Tuning a minibinder against a DUF2325 protein

The surface this binder covers is a patchwork of loops and helix edges, with greasy side chains set among charged ones. It belongs to a DUF2325 domain-containing protein from Nitrosomonadaceae, and the binder is a helical miniprotein of 67 residues.

Target sequence: MTALIVGGDYTQTLKRELLAYGLRRVEHWDGRQPRFAKRPIPNSARLVVILYDFVSHSVANALKQQANKNGVPLVFCRGSTHELRRKLESMELSRLPCHRLR

Starting binder: SVTLAEARRLLREVRAGPPGDPRGRFRLRLTYDDLLRQGSSSAAHQRALREIAEALRESREARRRAQ

Every structure and every effect of a mutation described here is computed, not measured. Mutations are always in the binder, and each variant is built on and compared with the incumbent, the best design so far. At the start, the binder's second helix makes most of the contacts.

What is the verdict on Asp34→Gln with Leu36→Ile: tighter, looser or the same? Prediction: looser, with no reliable pose. In the incumbent, Asp34 forms a salt bridge with target Arg46 and touches target Met1, while Leu36 rests on target Pro97. Glutamine gives up the charge and isoleucine branches closer to the backbone, so either could be responsible.

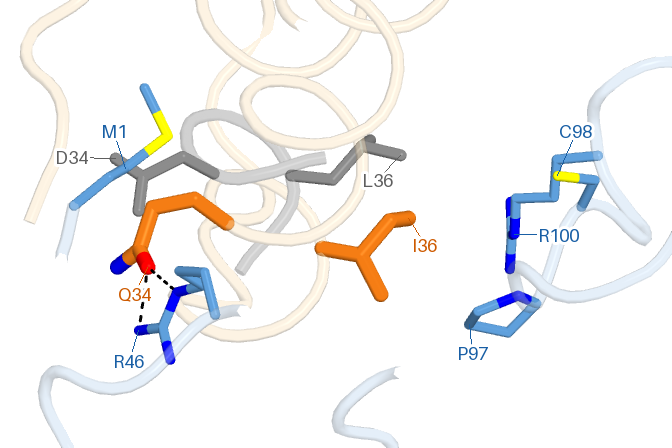
Asp34→Gln and Leu36→Ile near target Met1, Arg46 and Pro97, with old side chains gray, new ones orange and target residues blue. Here and below, any dashes link polar atoms that lie close in one sampled model; the discussion ignores those that don't recur across predictions.

True or false: Glu6→Ala, Arg25→Pro and Leu30→Ile make a weaker binder? Prediction: true, and the placement becomes uncertain. Alanine cannot keep Glu6's salt bridge to target Arg24, and isoleucine reshapes a side chain lying against target Met1 and Leu23. Arg25 has no stable contact to lose, but proline may distort its helix.

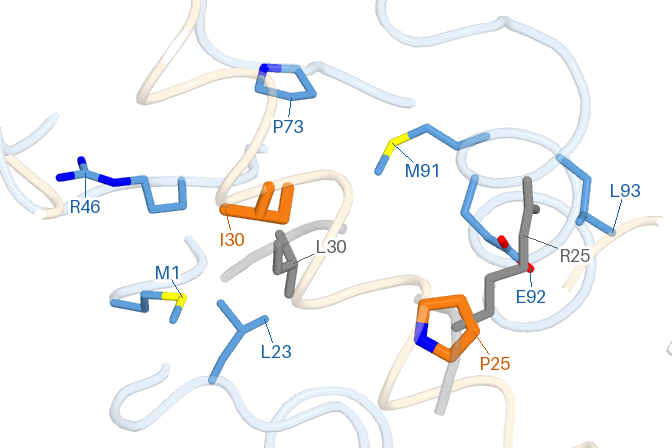
Leu30→Ile and Arg25→Pro, with target Met1, Leu23 and Met91.

Do Arg23→Tyr and Asp33→Val impair binding? Prediction: yes, severely, leaving no trustworthy pose. Arg23 pairs with target Glu17 and lies across target Ala20 and Tyr21, where a rigid ring may fit less well than a flexible chain. Asp33 only grazes target Arg95 and Pro97, though valine's modest helix propensity could also cost something.

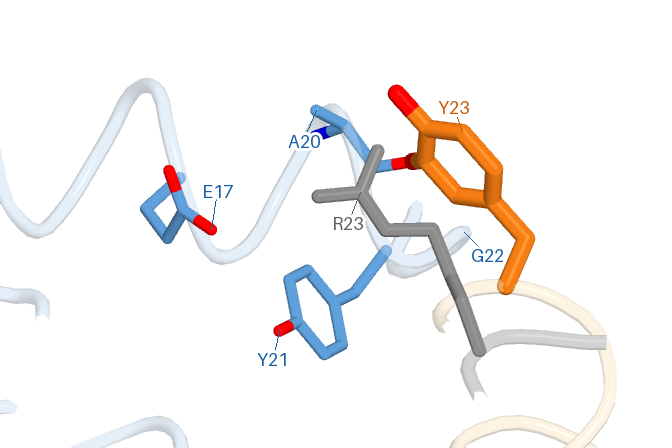
Arg23→Tyr beside target Glu17, Ala20 and Tyr21.

Is Arg23→Tyr with Phe26→Tyr a neutral change? Prediction: no, it is very detrimental, and the binder finds no convincing position. Phe26 sits among target Tyr21, Leu88 and Met91, a greasy setting that may not accommodate a hydroxyl. Since Arg23→Tyr comes along too, the blame cannot be divided.

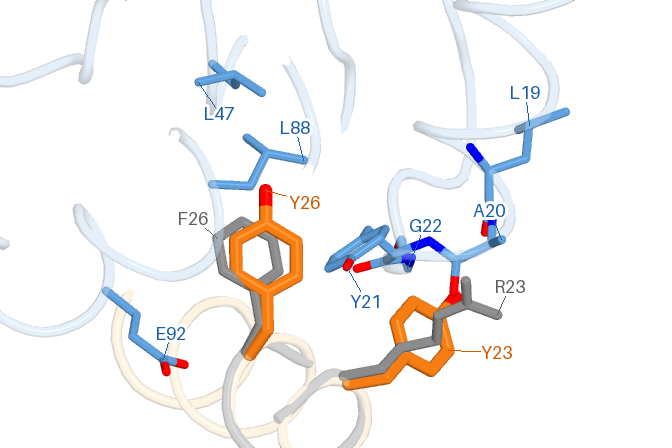
Arg23→Tyr and Phe26→Tyr laid onto the incumbent's pose, near target Ala20, Tyr21 and Leu88.

Before Arg23→Lys and Arg29→Lys go on the order sheet, do they hurt binding? Prediction: no, they help. Lys23 stays against target Tyr21, without arginine's salt bridge to target Glu17 or its closeness to the positive target Arg85. Position 29 trades target Cys98 for Leu93, Leu96 and Arg102.

Elsewhere, binder Arg25 gains a hydrogen bond to the backbone of target Arg102, while binder Tyr32 and Leu36 pick up target Pro97 and Arg95, respectively. The slimmer lysines may let the helix settle better. This variant becomes the incumbent.

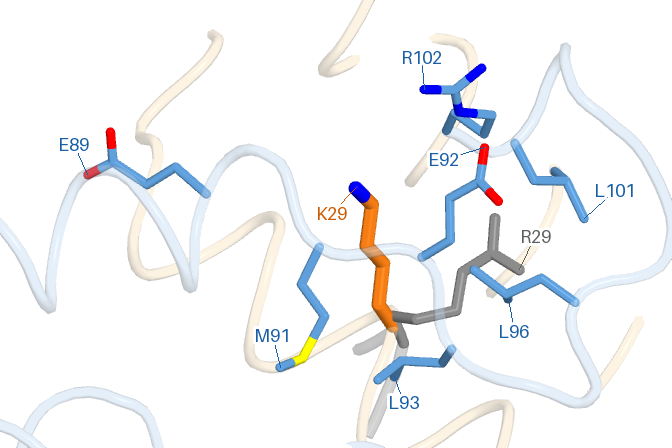
Arg29→Lys with target Leu93, Leu96 and Arg102.

Would Arg27→Asn with Arg63→His be a step backward? Prediction: yes, a long one, with no dependable pose. Arg27 leans on target Tyr21, and asparagine may be too short to do the same. Arg63, on the third helix, only brushes target Glu89, but both mutations remove positive charge.

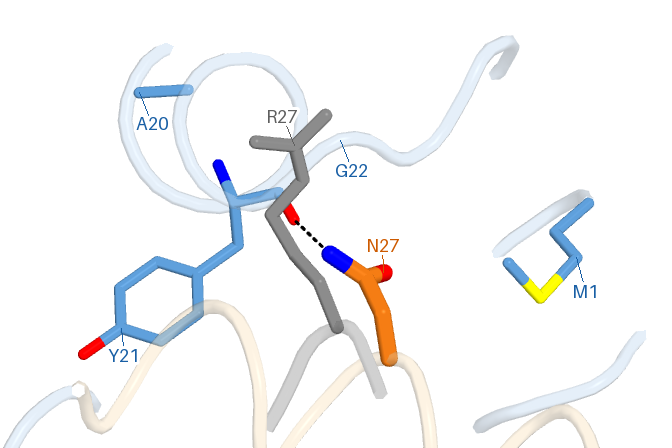
Arg27→Asn near target Ala20, Tyr21 and Gly22.

Tighter, looser or the same with Ser1→His, Asp34→Gly and Arg37→Lys? Prediction: looser. Position 1 stays clear of the target, and Gly34 gives up target Met1 and the salt bridge to target Arg46. Where Arg37 lies along target Arg46 and Arg95 and hydrogen-bonds to the backbone of target Gly71, lysine only skims that glycine's loop.

Binder Leu30 gains a backbone hydrogen bond to target Arg46, but binder Val2, Glu6 and Arg25 lose contacts. The losses seem to outweigh the gain.

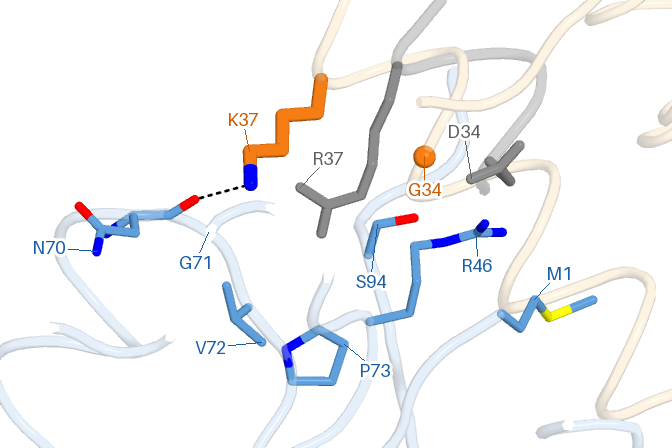
Arg37→Lys and Asp34→Gly, with target Met1, Arg46 and Gly71.

True or false: Arg27→Glu with Arg60→Asn weakens binding? Prediction: true, by a wide margin, and the pose is unresolved. Glutamate reverses the charge beside target Tyr21. Asparagine probably lacks the reach that lets Arg60 hydrogen-bond to the backbone of target His99 and Arg100. Either loss could matter.

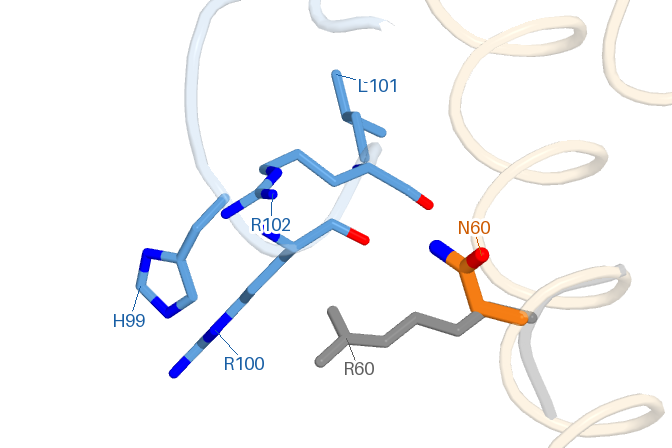
Arg60→Asn laid onto the incumbent's pose, beside target His99 and Arg100.

Do Gly24→Ala, Asp33→Tyr and Ala48→Leu impair binding? Prediction: no, they improve it. Asp33 touches target Arg95, whereas Tyr33 sets its ring against target Pro73 and Leu93, a hydrophobic surface that suits it. Ala24 and Leu48 make no lasting contact but might stabilize their helices, so tyrosine cannot take sole credit.

The pose also shifts. Binder Phe26 now reaches target Leu23 and Leu47, and binder Lys29 hydrogen-bonds to the backbone of target Leu88, while the contacts of binder Val2, Glu6 and Arg25 drop away. All three mutations join the incumbent.

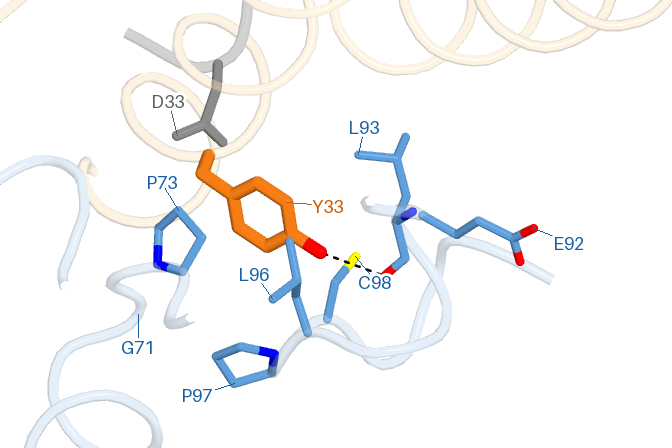
Asp33→Tyr with target Pro73 and Leu93.

Is Arg37→His with Arg63→Tyr neutral for binding? Prediction: no, it is detrimental. In the shifted pose, Arg37 hydrogen-bonds to the backbone of target Asn43 and Ala45, and the shorter histidine bonds to that of target Asn70 instead. Tyr63 gains packing and a hydrogen bond with target Glu89, which apparently do not compensate.

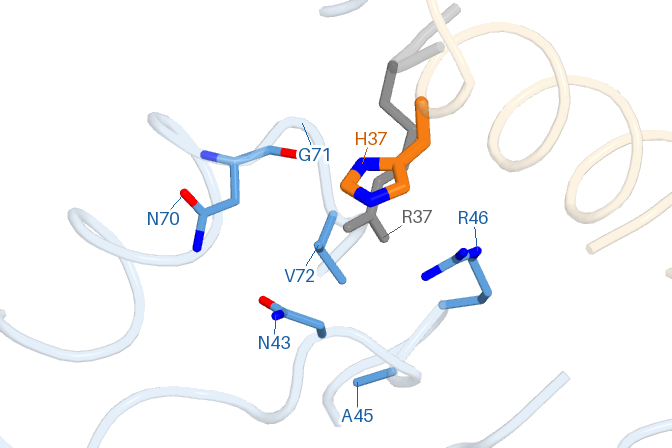
Arg37→His among target Asn43, Ala45 and Asn70.

Would ordering Lys23→Met, Asp34→Lys and Arg63→Lys cost any binding? Prediction: yes, it suffers badly, and no clear pose emerges. Lys34 puts a positive charge where aspartate pairs with target Arg46, making repulsion a natural suspect. However, methionine also removes the charge beside target Ala20 and Tyr21, and position 63 changes near target Glu89.

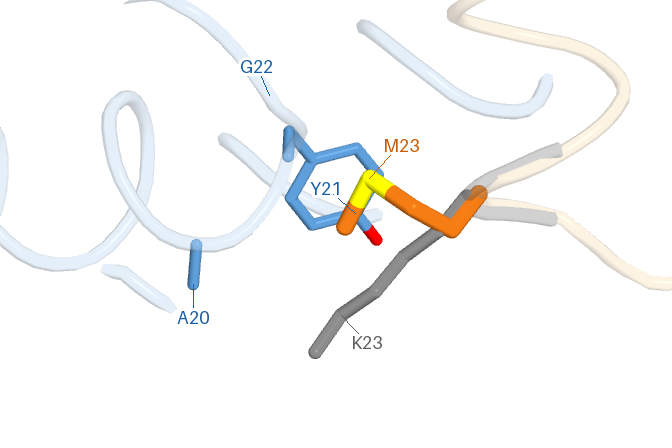
Lys23→Met laid onto the incumbent's pose, beside target Ala20 and Tyr21.

Would Phe26→Tyr, Arg37→Glu and Arg63→Asn set the binder back? Prediction: yes, a long way, with its position left in doubt. Glutamate might look attractive near target Arg46, but it cannot donate Arg37's hydrogen bonds to the target backbone. Tyrosine again brings a hydroxyl into hydrophobic surroundings, while Arg63 has little contact to lose.

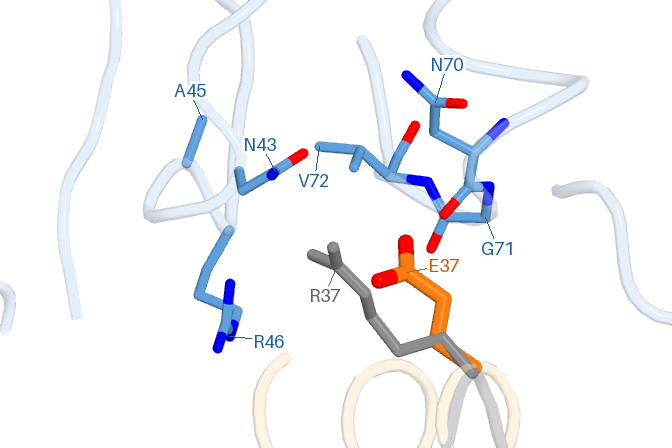
Arg37→Glu laid onto the incumbent's pose, near target Asn43, Ala45 and Arg46.

What is the verdict on Phe26→Tyr with Leu56→Met? Prediction: much looser, without a credible pose. Phe26 nestles among target Tyr21, Leu23, Leu47, Leu88 and Met91, and Leu56 meets target Leu93. Tyr26 has now fared badly with three different sets of companions, which suggests that this hollow dislikes extra length or polarity, although the mutation never appears alone.

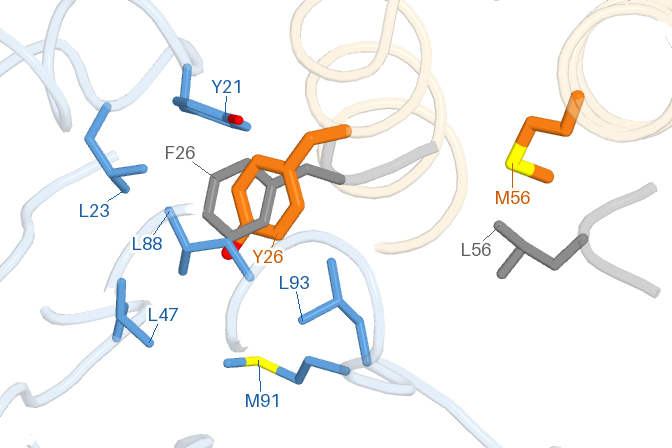
Phe26→Tyr and Leu56→Met, with target Tyr21, Leu47, Leu88 and Leu93.

True or false: Asp34→Ser with Leu36→Phe makes binding weaker? Prediction: true. Serine offers target Arg46 a hydrogen bond in place of a salt bridge. Phe36 reaches target Leu96 and Pro97, where the incumbent's leucine has no firm contact, but binder Lys29 slips off target Leu93. The added packing seems not to repay those losses.

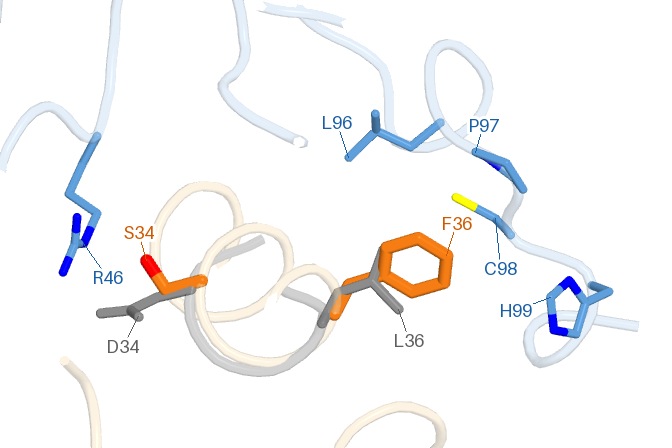
Leu36→Phe and Asp34→Ser, with target Arg46, Leu96 and Pro97.

Do Ser1→Phe, Arg27→Phe and Asp34→Glu impair binding? Prediction: yes, greatly. Phe1, like serine, hardly meets target Arg46, and Glu34 keeps the salt bridge to it. Phe27 lies on target Gly22 instead of grazing Tyr21. Binder Lys23 swaps packing on target Ala20 for a hydrogen bond to its backbone, and binder Leu30 loses target Leu23. These modest changes do not explain so large a drop.

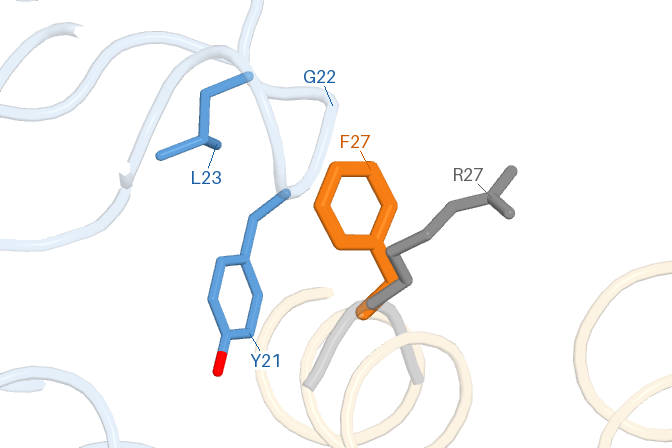
Arg27→Phe beside target Tyr21, Gly22 and Leu23.

Are Tyr33→His, Leu36→Tyr and Arg37→His neutral together? Prediction: no, they do harm. His33 still meets target Pro73 and Leu93, though with a smaller, more polar ring, and Tyr36 only just reaches target Leu96. His37 rests on target Gly71 without arginine's hydrogen bonds to the target backbone, a plausible cost in both variants that carry it.

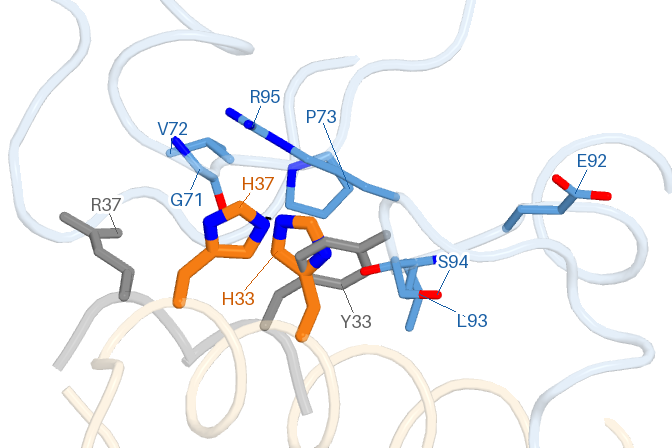
Tyr33→His and Arg37→His, with target Gly71, Pro73 and Leu93.

Before Phe26→Leu and Leu56→Val are ordered, do they hurt binding? Prediction: no, they help. Leu26 keeps target Tyr21 and Leu88 but lets go of Leu23, Leu47 and Met91, while Val56 stays on target Leu93. Binder Arg25 gains a salt bridge to target Glu89, binder Leu30 reaches target Leu47, and binder Tyr32 hydrogen-bonds to the backbone of target Ser94.

In exchange, binder Pro22 leaves target Glu89 and binder Arg37 loses its bond to target Ala45. The smaller side chains may let their neighbors seat better, though their separate effects are unknown. Both are kept.

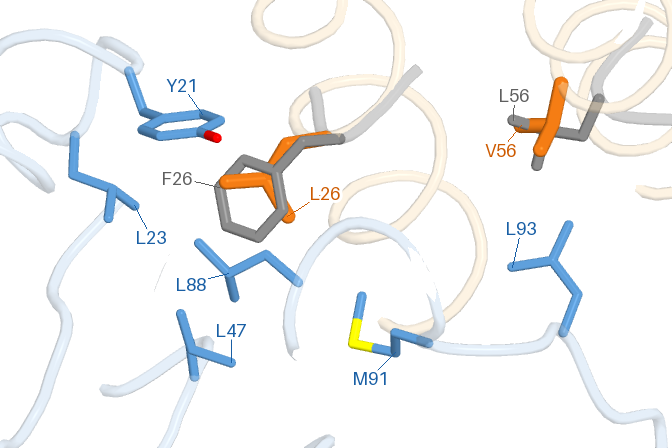
Phe26→Leu and Leu56→Val, with target Tyr21, Leu88 and Leu93.

That last incumbent is the best design overall, with a confidently modelled interface and far better predicted binding than the start. It carries Arg23→Lys, Gly24→Ala, Phe26→Leu, Arg29→Lys, Asp33→Tyr, Ala48→Leu and Leu56→Val.

Final binder: SVTLAEARRLLREVRAGPPGDPKARLRLKLTYYDLLRQGSSSAAHQRLLREIAEAVRESREARRRAQ

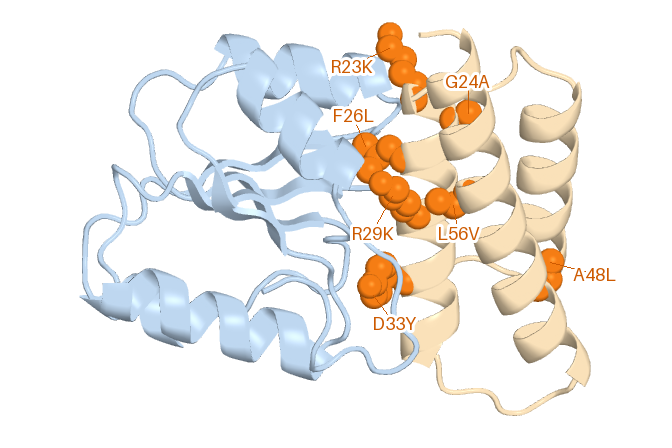
The final complex, with the target pale blue, the binder pale orange and side chains that differ from the start as orange spheres.

What does this target want? The predictions favor a hydrophobic stripe along the binder's second helix: leucine at 26 against target Tyr21 and Leu88, leucine at 30 against Met1 and Leu47, tyrosine at 33 against Pro73 and Leu93, and leucine at 36 against Arg95 and Pro97. Binder Tyr32 and Val56 also gather around target Leu93.

Around that stripe, they favor long, positive side chains that can reach the target's backbone: Lys23 to target Ala20, Lys29 to target Leu88, Glu89 and Met91, and Arg37 to target Asn43. Salt bridges join binder Asp34 to target Arg46, binder Arg25 to target Glu89, and binder Arg60 to target Glu92.

The predictions disfavor tyrosine at binder positions 23 and 26, rings at 36, and every tested replacement of Arg27, Asp34, Arg37 or Arg63. Because mutations always come in groups, these are warnings about combinations more than rulings on single residues, especially for Arg63, which makes little contact with the target.